# Fitting a nanobody to a helical face of a PepSY domain

A methionine sits on a short helix in the middle of this site, with small residues beside it and charged ones nearby. The target is a PepSY domain-containing protein from Thalassospira, and the sequence may be just one domain of it.

Target sequence: MLKILAAVVALSTYGFLPTLASAEEVSCNAPKDQWQKPEALQTMLEAKGWKVKRIKTEDGCYEVYALDDKGERVETFFDPASLEAVNKKDGD

Starting nanobody: QVQLVETGGGLVQPGGSLRLSCTASGFTFSSKFMTWYRQAPGKQRELVAVINPDGGTANYTDSVRGRFTISRDNTKNMVYLQMNSLKPEDTAVYYCNVLGGRSWGQGTQVTVSS

Backbone model:
């Protein structure tokens, strides 16, 4: 019989997958020749009171790991040409 | 529509000073970060300075820190760049913009040469 198949499989493997909770939908499409250097983004964010830990390129954007002006950890994407935060809709 | 008009450029000797001005319109000036950029011939336009909306916080790239000062006057929709201790490598066209702006003015030429 088939009892084996169902019960055991799924549930005990109530597997802890890291939350692959939807990666934020990010859209950066600025041409590379319009990109500013990452140092410019850091300069701007520090003027906003951020403490920048790392900037990397991801999906045509700069992804910033930082502490914000309230000291809270943030991971935020920025358009590499405009240096504006890339929010999934209107930004805010 | 966004309009930006830069003035105050000119020819100056090394060690000299210039004050650039920018008049901005077409957006809510007092709520925006404002920037100065520069572009030397054959190079990418690069950020020079940034100032927050109320003018209380500014930052600079390392190449100009201590020599340049950005400021703003929200009653006149103007942003300024005081440039002191000018060096030949500061020679460029200087542009102001709203942070994230995609419209650019004509810029103002700064030439530092003996």
């Amino acid at each position: 019989m088939l009892k084996i198949l169902a019960a055991v499989v799924a549930l005990s493997t109530y597997g802890f997958l890291p939350t692959l909770a939807s990666a934020e939908e990010v859209s950066c499409n600025a041409p590379k020749d319009q990109w500013q250097k990452p140092e410019a983004l850091q300069t701007m964010l520090e003027a906003k009171g951020w403490k920048v830990k790392r900037i990397k390129t991801e999906d045509g954007c700069y992804e910033v790991y930082a502490l914000d002006d309230k000291g809270e950890r943030v991971e935020t994407f920025f358009d590499p040409a405009s240096l504006e935060a890339v929010n999934k809709k209107d930004g805010d | 529509q966004v309009q930006l008009v830069e003035t105050g450029g000119g020819l100056v000797q090394p060690g000299g000073s210039l004050r650039l001005s920018c008049t901005a319109s077409g957006f809510t000036f007092s709520s925006k970060f404002m920037t100065w950029y520069r572009q030397a011939p054959g190079k990418q336009r690069e950020l020079v300075a940034v100032i927050n909306p109320d003018g209380g916080t500014a930052n600079y790239t390392d190449s100009v820190r201590g020599r340049f000062t950005i400021s703003r006057d929200n009653t006149k929709n103007m942003v300024y760049l005081q440039m002191n201790s000018l060096k030949p490598e500061d020679t460029a066209v200087y542009y102001c913009n709203v942070l994230g702006g995609r419209s650019w003015g004509q810029g103002t030429q700064v030439t530092v040469s003996s």

All structures and binding effects here are computed rather than measured, so they may be mistaken. Numbering runs sequentially along each chain, with no antibody scheme. Each design edits the baseline, meaning the best design so far.

## The helix face and the CDRs around it

The first edit is V50->L in the binder's CDR2, where valine rests against target T43. It comes out behind in the prediction, so valine stays. The model finds no reliable placement, perhaps because leucine needs more room.

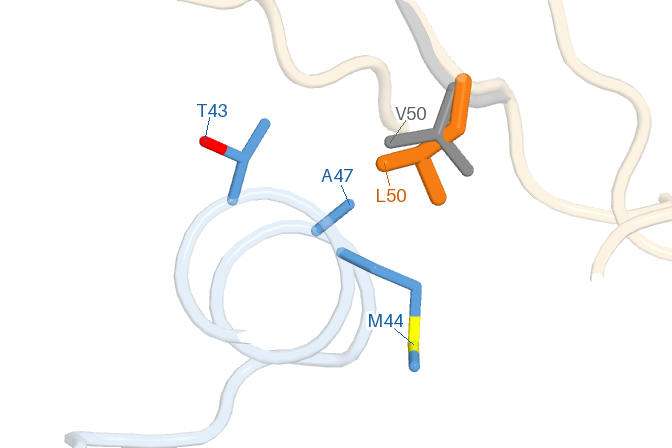
V50->L overlaid on the baseline pose near target T43, M44 and A47, with the old side chain gray, the new one orange and target residues blue. The close-ups each come from a single predicted structure, whose polar contacts are dashed; the text follows the consensus of the predictions, so the two can differ.

F33->Y/T57->R/L99->I edits CDR1, CDR2 and CDR3, at residues touching target K48, A47 and M44 respectively. This design is predicted to bind more tightly and becomes the baseline. Each new side chain keeps its predecessor's partner, so the contacts do not explain the gain, and no single edit can take the credit.

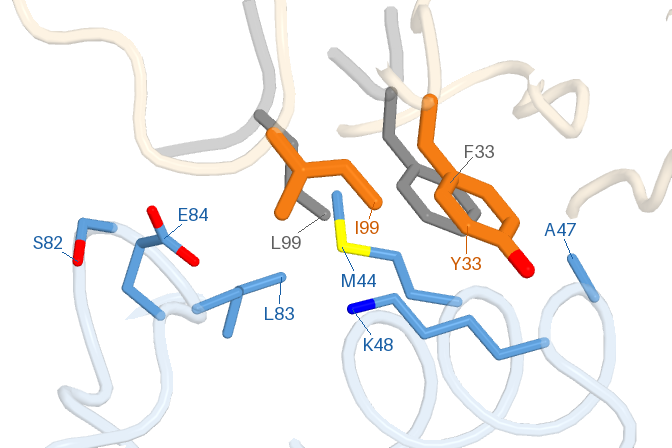
L99->I and F33->Y beside target M44, A47 and K48.

Y33->W/R57->Y/I99->Y puts large rings at those same contacts with target K48, A47 and M44. By the model, it is far less likely to bind. No dependable pose emerges, which may reflect too much bulk against the helix.

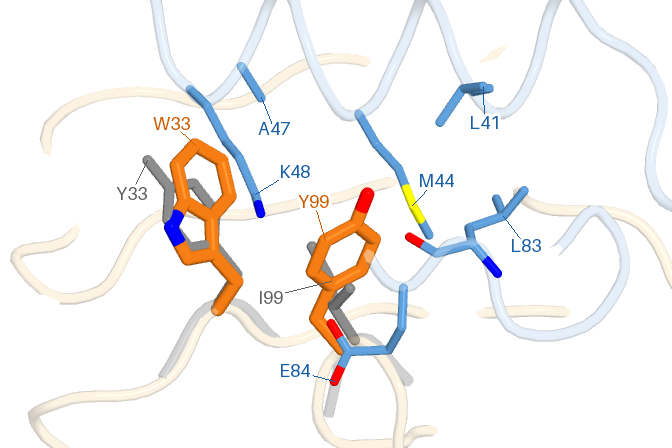
I99->Y and Y33->W overlaid on the baseline pose near target M44, A47 and K48.

In T35->Q/I99->A/G100->R, the old threonine grazes target M44, the isoleucine leans on it, and the glycine just reaches target S82 and E84. The prediction puts this design far behind. Its placement is uncertain. Disturbed packing around M44 is a possible cause, though the edits are not separated here.

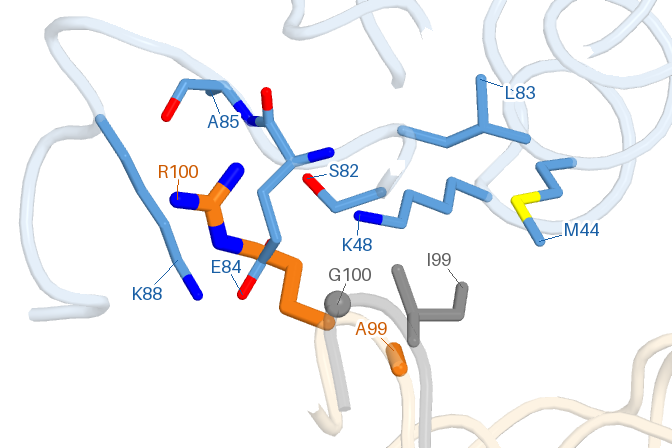
G100->R and I99->A overlaid on the baseline pose near target M44, K48 and E84.

T35->S/V50->L/G100->S alters the light contacts with target M44, S82 and E84, along with the valine now lying against target T43 and A47. Predicted binding is much weaker, with no settled pose. The leucine may contribute, since it was unfavorable alone.

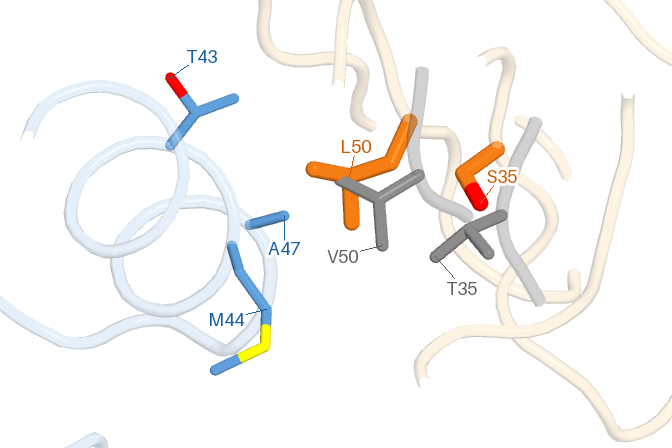
V50->L and T35->S beside target T43, M44 and A47.

Y33->Q/R57->M/N59->I replaces the ring on target K48, the arginine on target A47, and an asparagine that touches target T43 and A47 while hydrogen bonding to the T43 backbone. The model makes binding far less likely and cannot place the nanobody reliably. Isoleucine's side chain cannot supply that hydrogen bond, which is one of several possible costs.

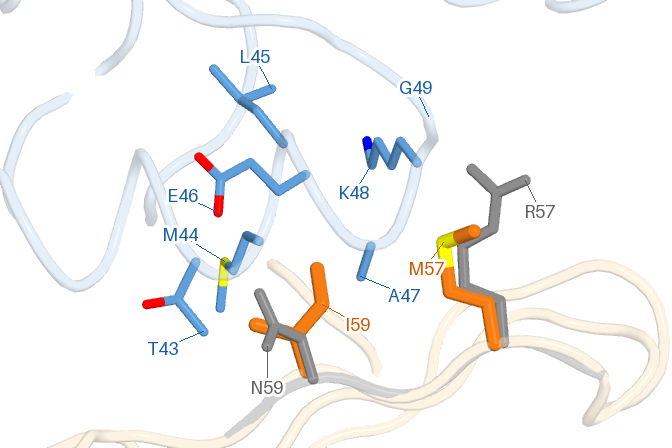
N59->I and R57->M overlaid on the baseline pose near target T43, E46 and A47.

## CDR1 and CDR2 along target T43 to K48

Y33->R exchanges the CDR1 ring lying against target K48 for a flexible, positive side chain. It is predicted to bind much more weakly. There is no trustworthy pose to inspect, but arginine plausibly gives up ring packing on the lysine's carbon chain while bringing like charges together.

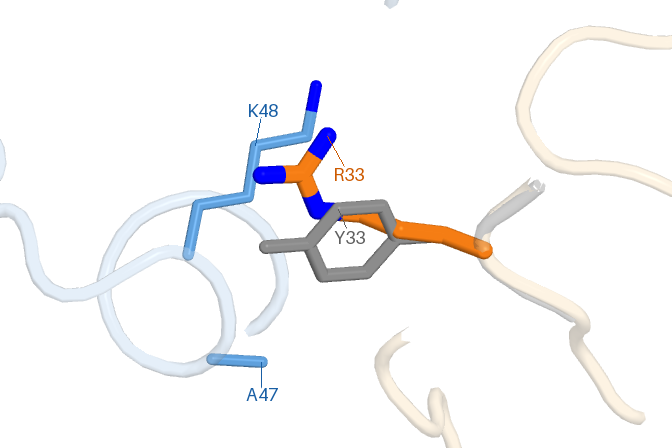
Y33->R overlaid on the baseline pose near target A47 and K48.

V50->M lengthens the binder side chain that meets target T43 and A47. This design falls far behind in the prediction, without a clear binding arrangement. Methionine is hydrophobic, as leucine is, so the trouble with both is probably size or shape.

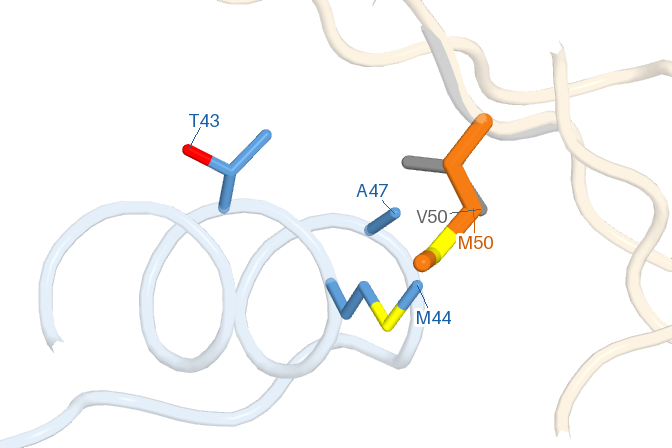
V50->M overlaid on the baseline pose near target T43, M44 and A47.

R57->Y substitutes a ring for the arginine resting on target A47. Binding becomes far less likely, by the model, and the new contacts are unresolved. A rigid ring may fit the end of the helix less easily than a chain that can bend.

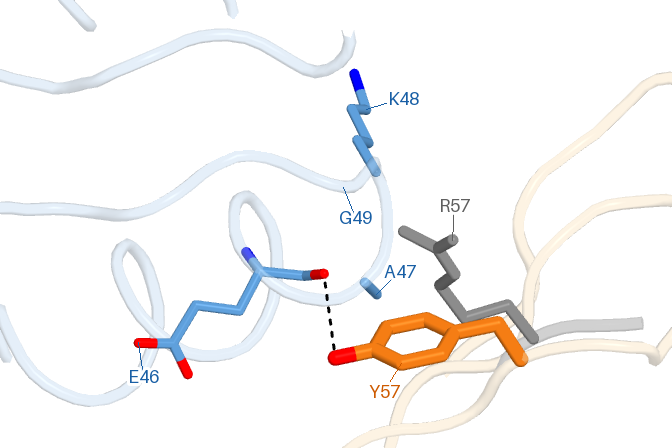
R57->Y beside target E46, A47, K48 and G49.

N52->Y enlarges a CDR2 residue that only brushes target A47. The prediction is for much weaker binding, with no convincing pose. A light contact need not mean spare room, and tyrosine may crowd the helix or distort its own loop.

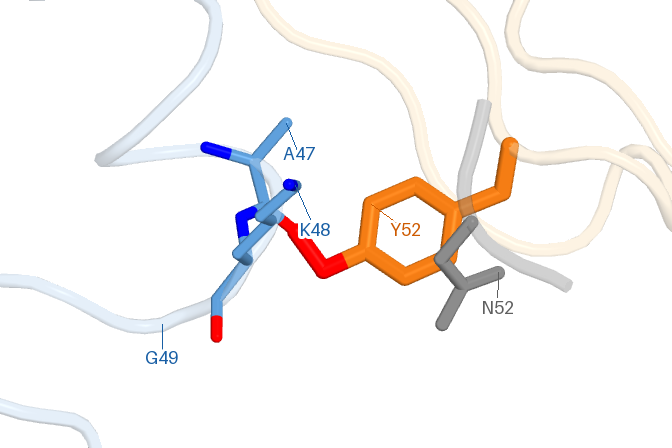
N52->Y beside target A47, K48 and G49.

N59->F replaces the asparagine that sits on target T43 and A47 and hydrogen bonds to the T43 backbone. It comes out far behind in the prediction. The model offers no firm placement, and the likely problem is added bulk combined with the loss of a polar partner for the backbone.

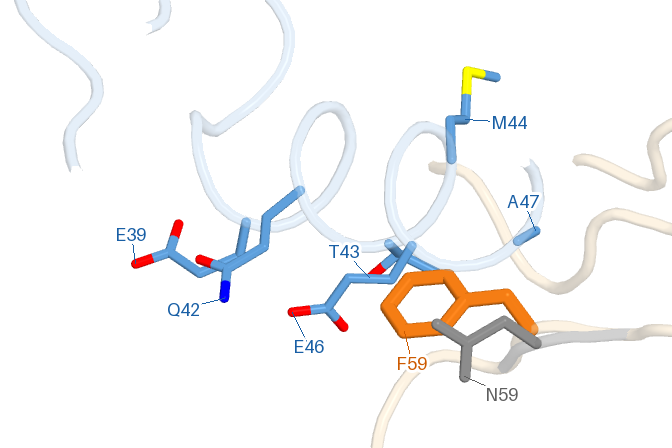
N59->F overlaid on the baseline pose near target T43, E46 and A47.

R57->G removes the binder side chain covering target A47. The design is less likely to bind, by the model. Glycine makes no lasting target contact, and the hydrogen bond from framework Q44 to the target's W35 backbone also disappears. This suggests that the arginine helps seat the nanobody as a whole.

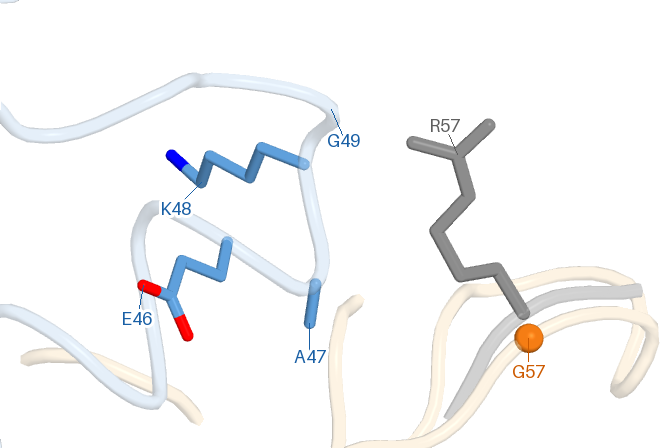
R57->G beside target E46, A47, K48 and G49.

## The target's E84 loop and neighboring K48

G100->R, now on its own, adds a side chain where the CDR3 glycine skims target S82 and E84. It is predicted to bind much more tightly and is carried into the baseline. The arginine lies against E84 and forms a salt bridge with it, while binder E46 gains a salt bridge to target K37. These gains apparently outweigh having the positive target K48 close to R100. The earlier combination with T35->Q/I99->A concealed this benefit.

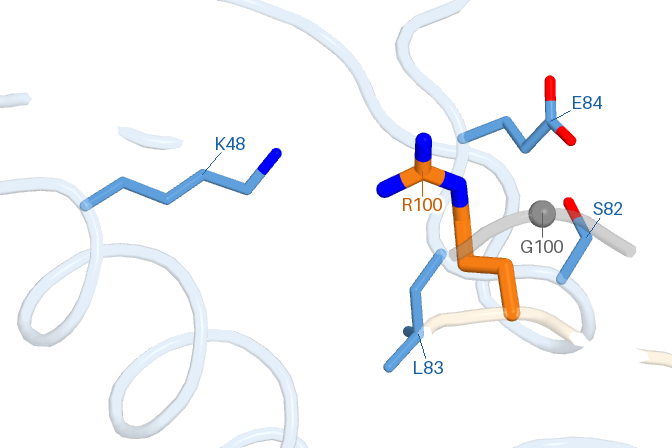
G100->R beside target K48, S82, L83 and E84.

Y33->I swaps the ring on target K48 for a branched hydrophobic side chain. The model rates it far less likely to bind and leaves its pose uncertain. Since uncharged isoleucine suffers as arginine does, charge cannot be the whole explanation, and the flat ring shared by phenylalanine and tyrosine probably matters.

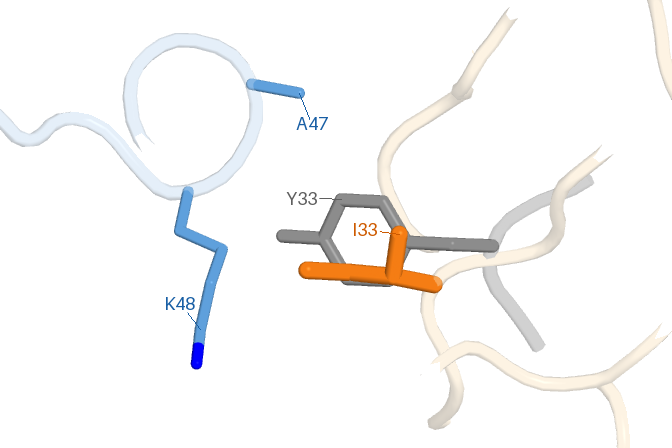
Y33->I beside target A47 and K48.

R100->I replaces the arginine paired with target E84 and close to target K48. In the prediction, it lands far behind. Isoleucine still touches E84 but cannot form the salt bridge, suggesting that charge pairing is worth more here than simply filling space.

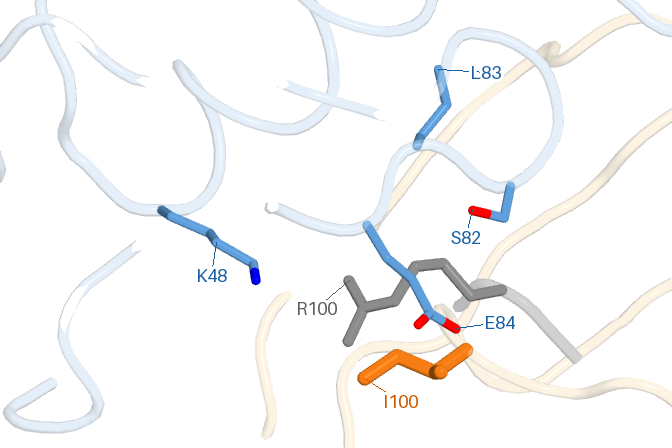
R100->I beside target K48 and E84.

## CDR2 and CDR3 on the central helix

V50->L is tested again, now with R100 in the baseline, at the valine touching target T43 and A47. Much weaker binding is predicted, and no reliable pose appears. The added CDR3 contact does not seem to make up for a poor fit at the helix.

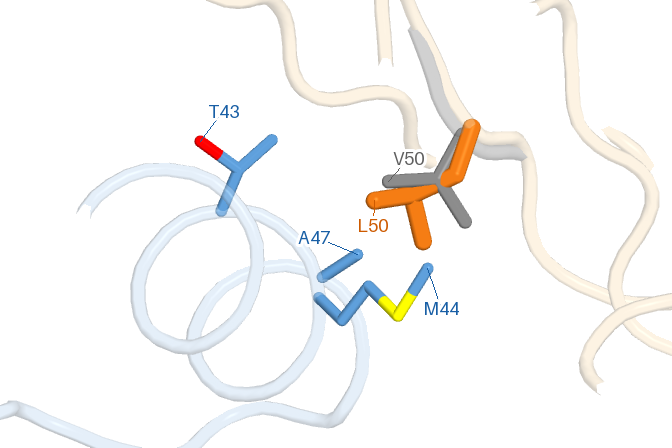
V50->L overlaid on the baseline pose near target T43, M44 and A47.

N59->G strips away the side chain that contacts target T43 and A47 and bonds to the T43 backbone. This design is predicted to bind more weakly. Glycine only grazes target T43, E46 and A47. The backbones of binder Y60 and T61 gain hydrogen bonds to target T43, and binder R57 reaches target G49, but framework Y37 loses its hold on target Q36 and M44. The nanobody seems to shift toward the vacated space at the expense of its framework contacts.

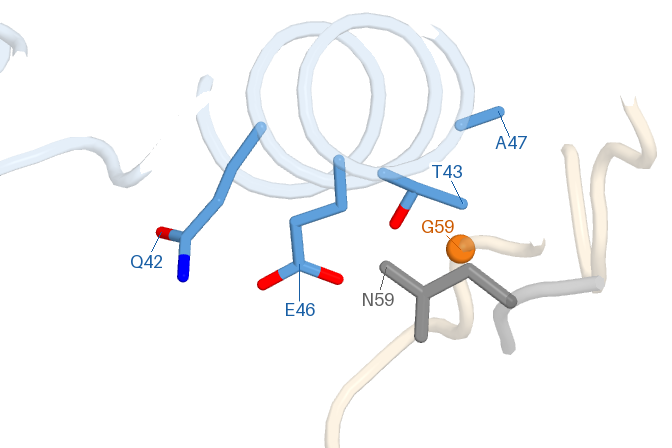
N59->G beside target Q42, T43, E46 and A47.

R57->Y is also tried on this baseline, replacing the arginine against target A47. It ends up far behind in the prediction, with its placement unresolved. The repeated result supports the inference that a ring fits poorly here.

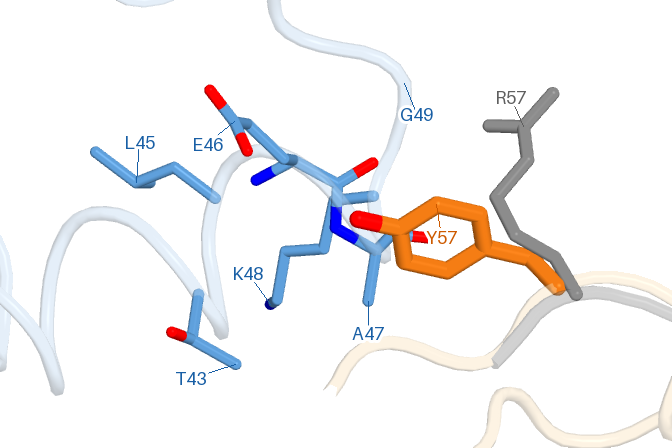
R57->Y overlaid on the baseline pose near target E46, A47 and G49.

I99->E puts an acidic side chain where CDR3 isoleucine presses on target M44. The design comes out ahead in the prediction and becomes the baseline. Glutamate keeps the M44 contact and adds a salt bridge to target K48. Binder T35 and V50 now also close against M44, while binder Y37 loses touch with it. Glutamate probably suits this spot because its carbon stem can cover the methionine while its charged tip meets the lysine.

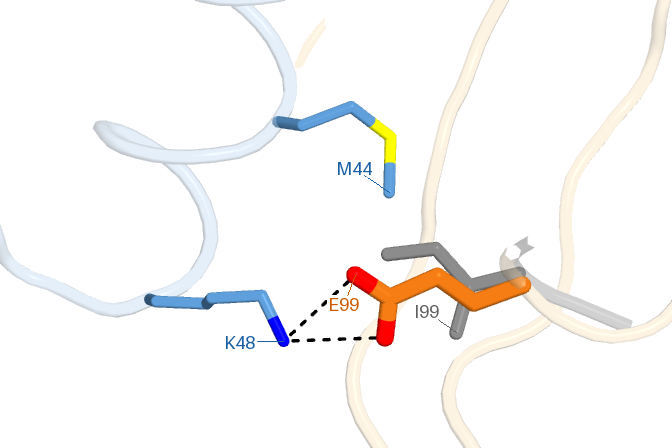
I99->E beside target M44 and K48.

## The interface as a whole

The best design overall carries F33->Y/T57->R/L99->E/G100->R. By the model, it is far more likely to bind than the starting nanobody, and its interface is predicted with confidence.

Final sequence: QVQLVETGGGLVQPGGSLRLSCTASGFTFSSKYMTWYRQAPGKQRELVAVINPDGGRANYTDSVRGRFTISRDNTKNMVYLQMNSLKPEDTAVYYCNVERGRSWGQGTQVTVSS

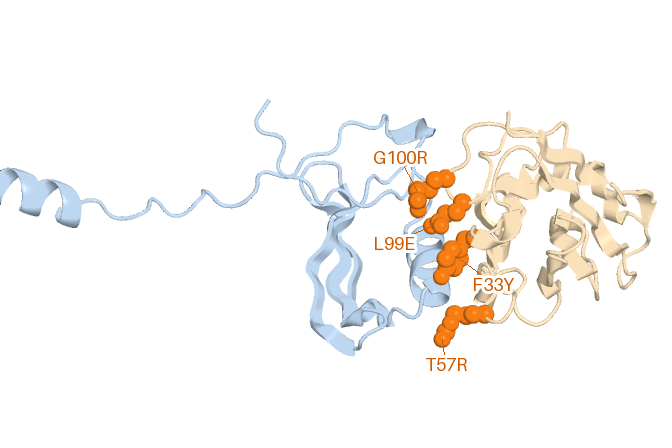
The whole final complex, with the target pale blue, the binder pale orange and side chains that differ from the start as orange spheres.

The predictions favor a close fit along the helix, with complementary charges in CDR3. Binder position 99 does best with glutamate, which reaches both target M44 and K48. Position 100 does best with arginine against target E84, although the final model shows packing there without the earlier salt bridge, and target K48 remains close.

Along the helix, the model favors tyrosine or phenylalanine at binder position 33 against target K48, compact valine at 50 against target T43, M44 and A47, arginine at 57 over target A47, and asparagine at 59 for the target's T43 backbone. Binder T35 adds to the cover on M44.

The framework also carries part of the interface, though no edit tests it. Binder Y37 hydrogen bonds to target Q36, binder Q44 to the target's W35 backbone, and binder E46 pairs with target K37. Binder L47 covers target A40, T43 and M44, while binder T61 and D62 meet target E39, the latter through a backbone hydrogen bond despite their like charges.

The predictions argue against longer side chains at binder position 50, aromatic rings at 52, 57 or 59, glycine at 57 or 59, losing the ring at 33, and trading the charge at 100 for a purely hydrophobic contact.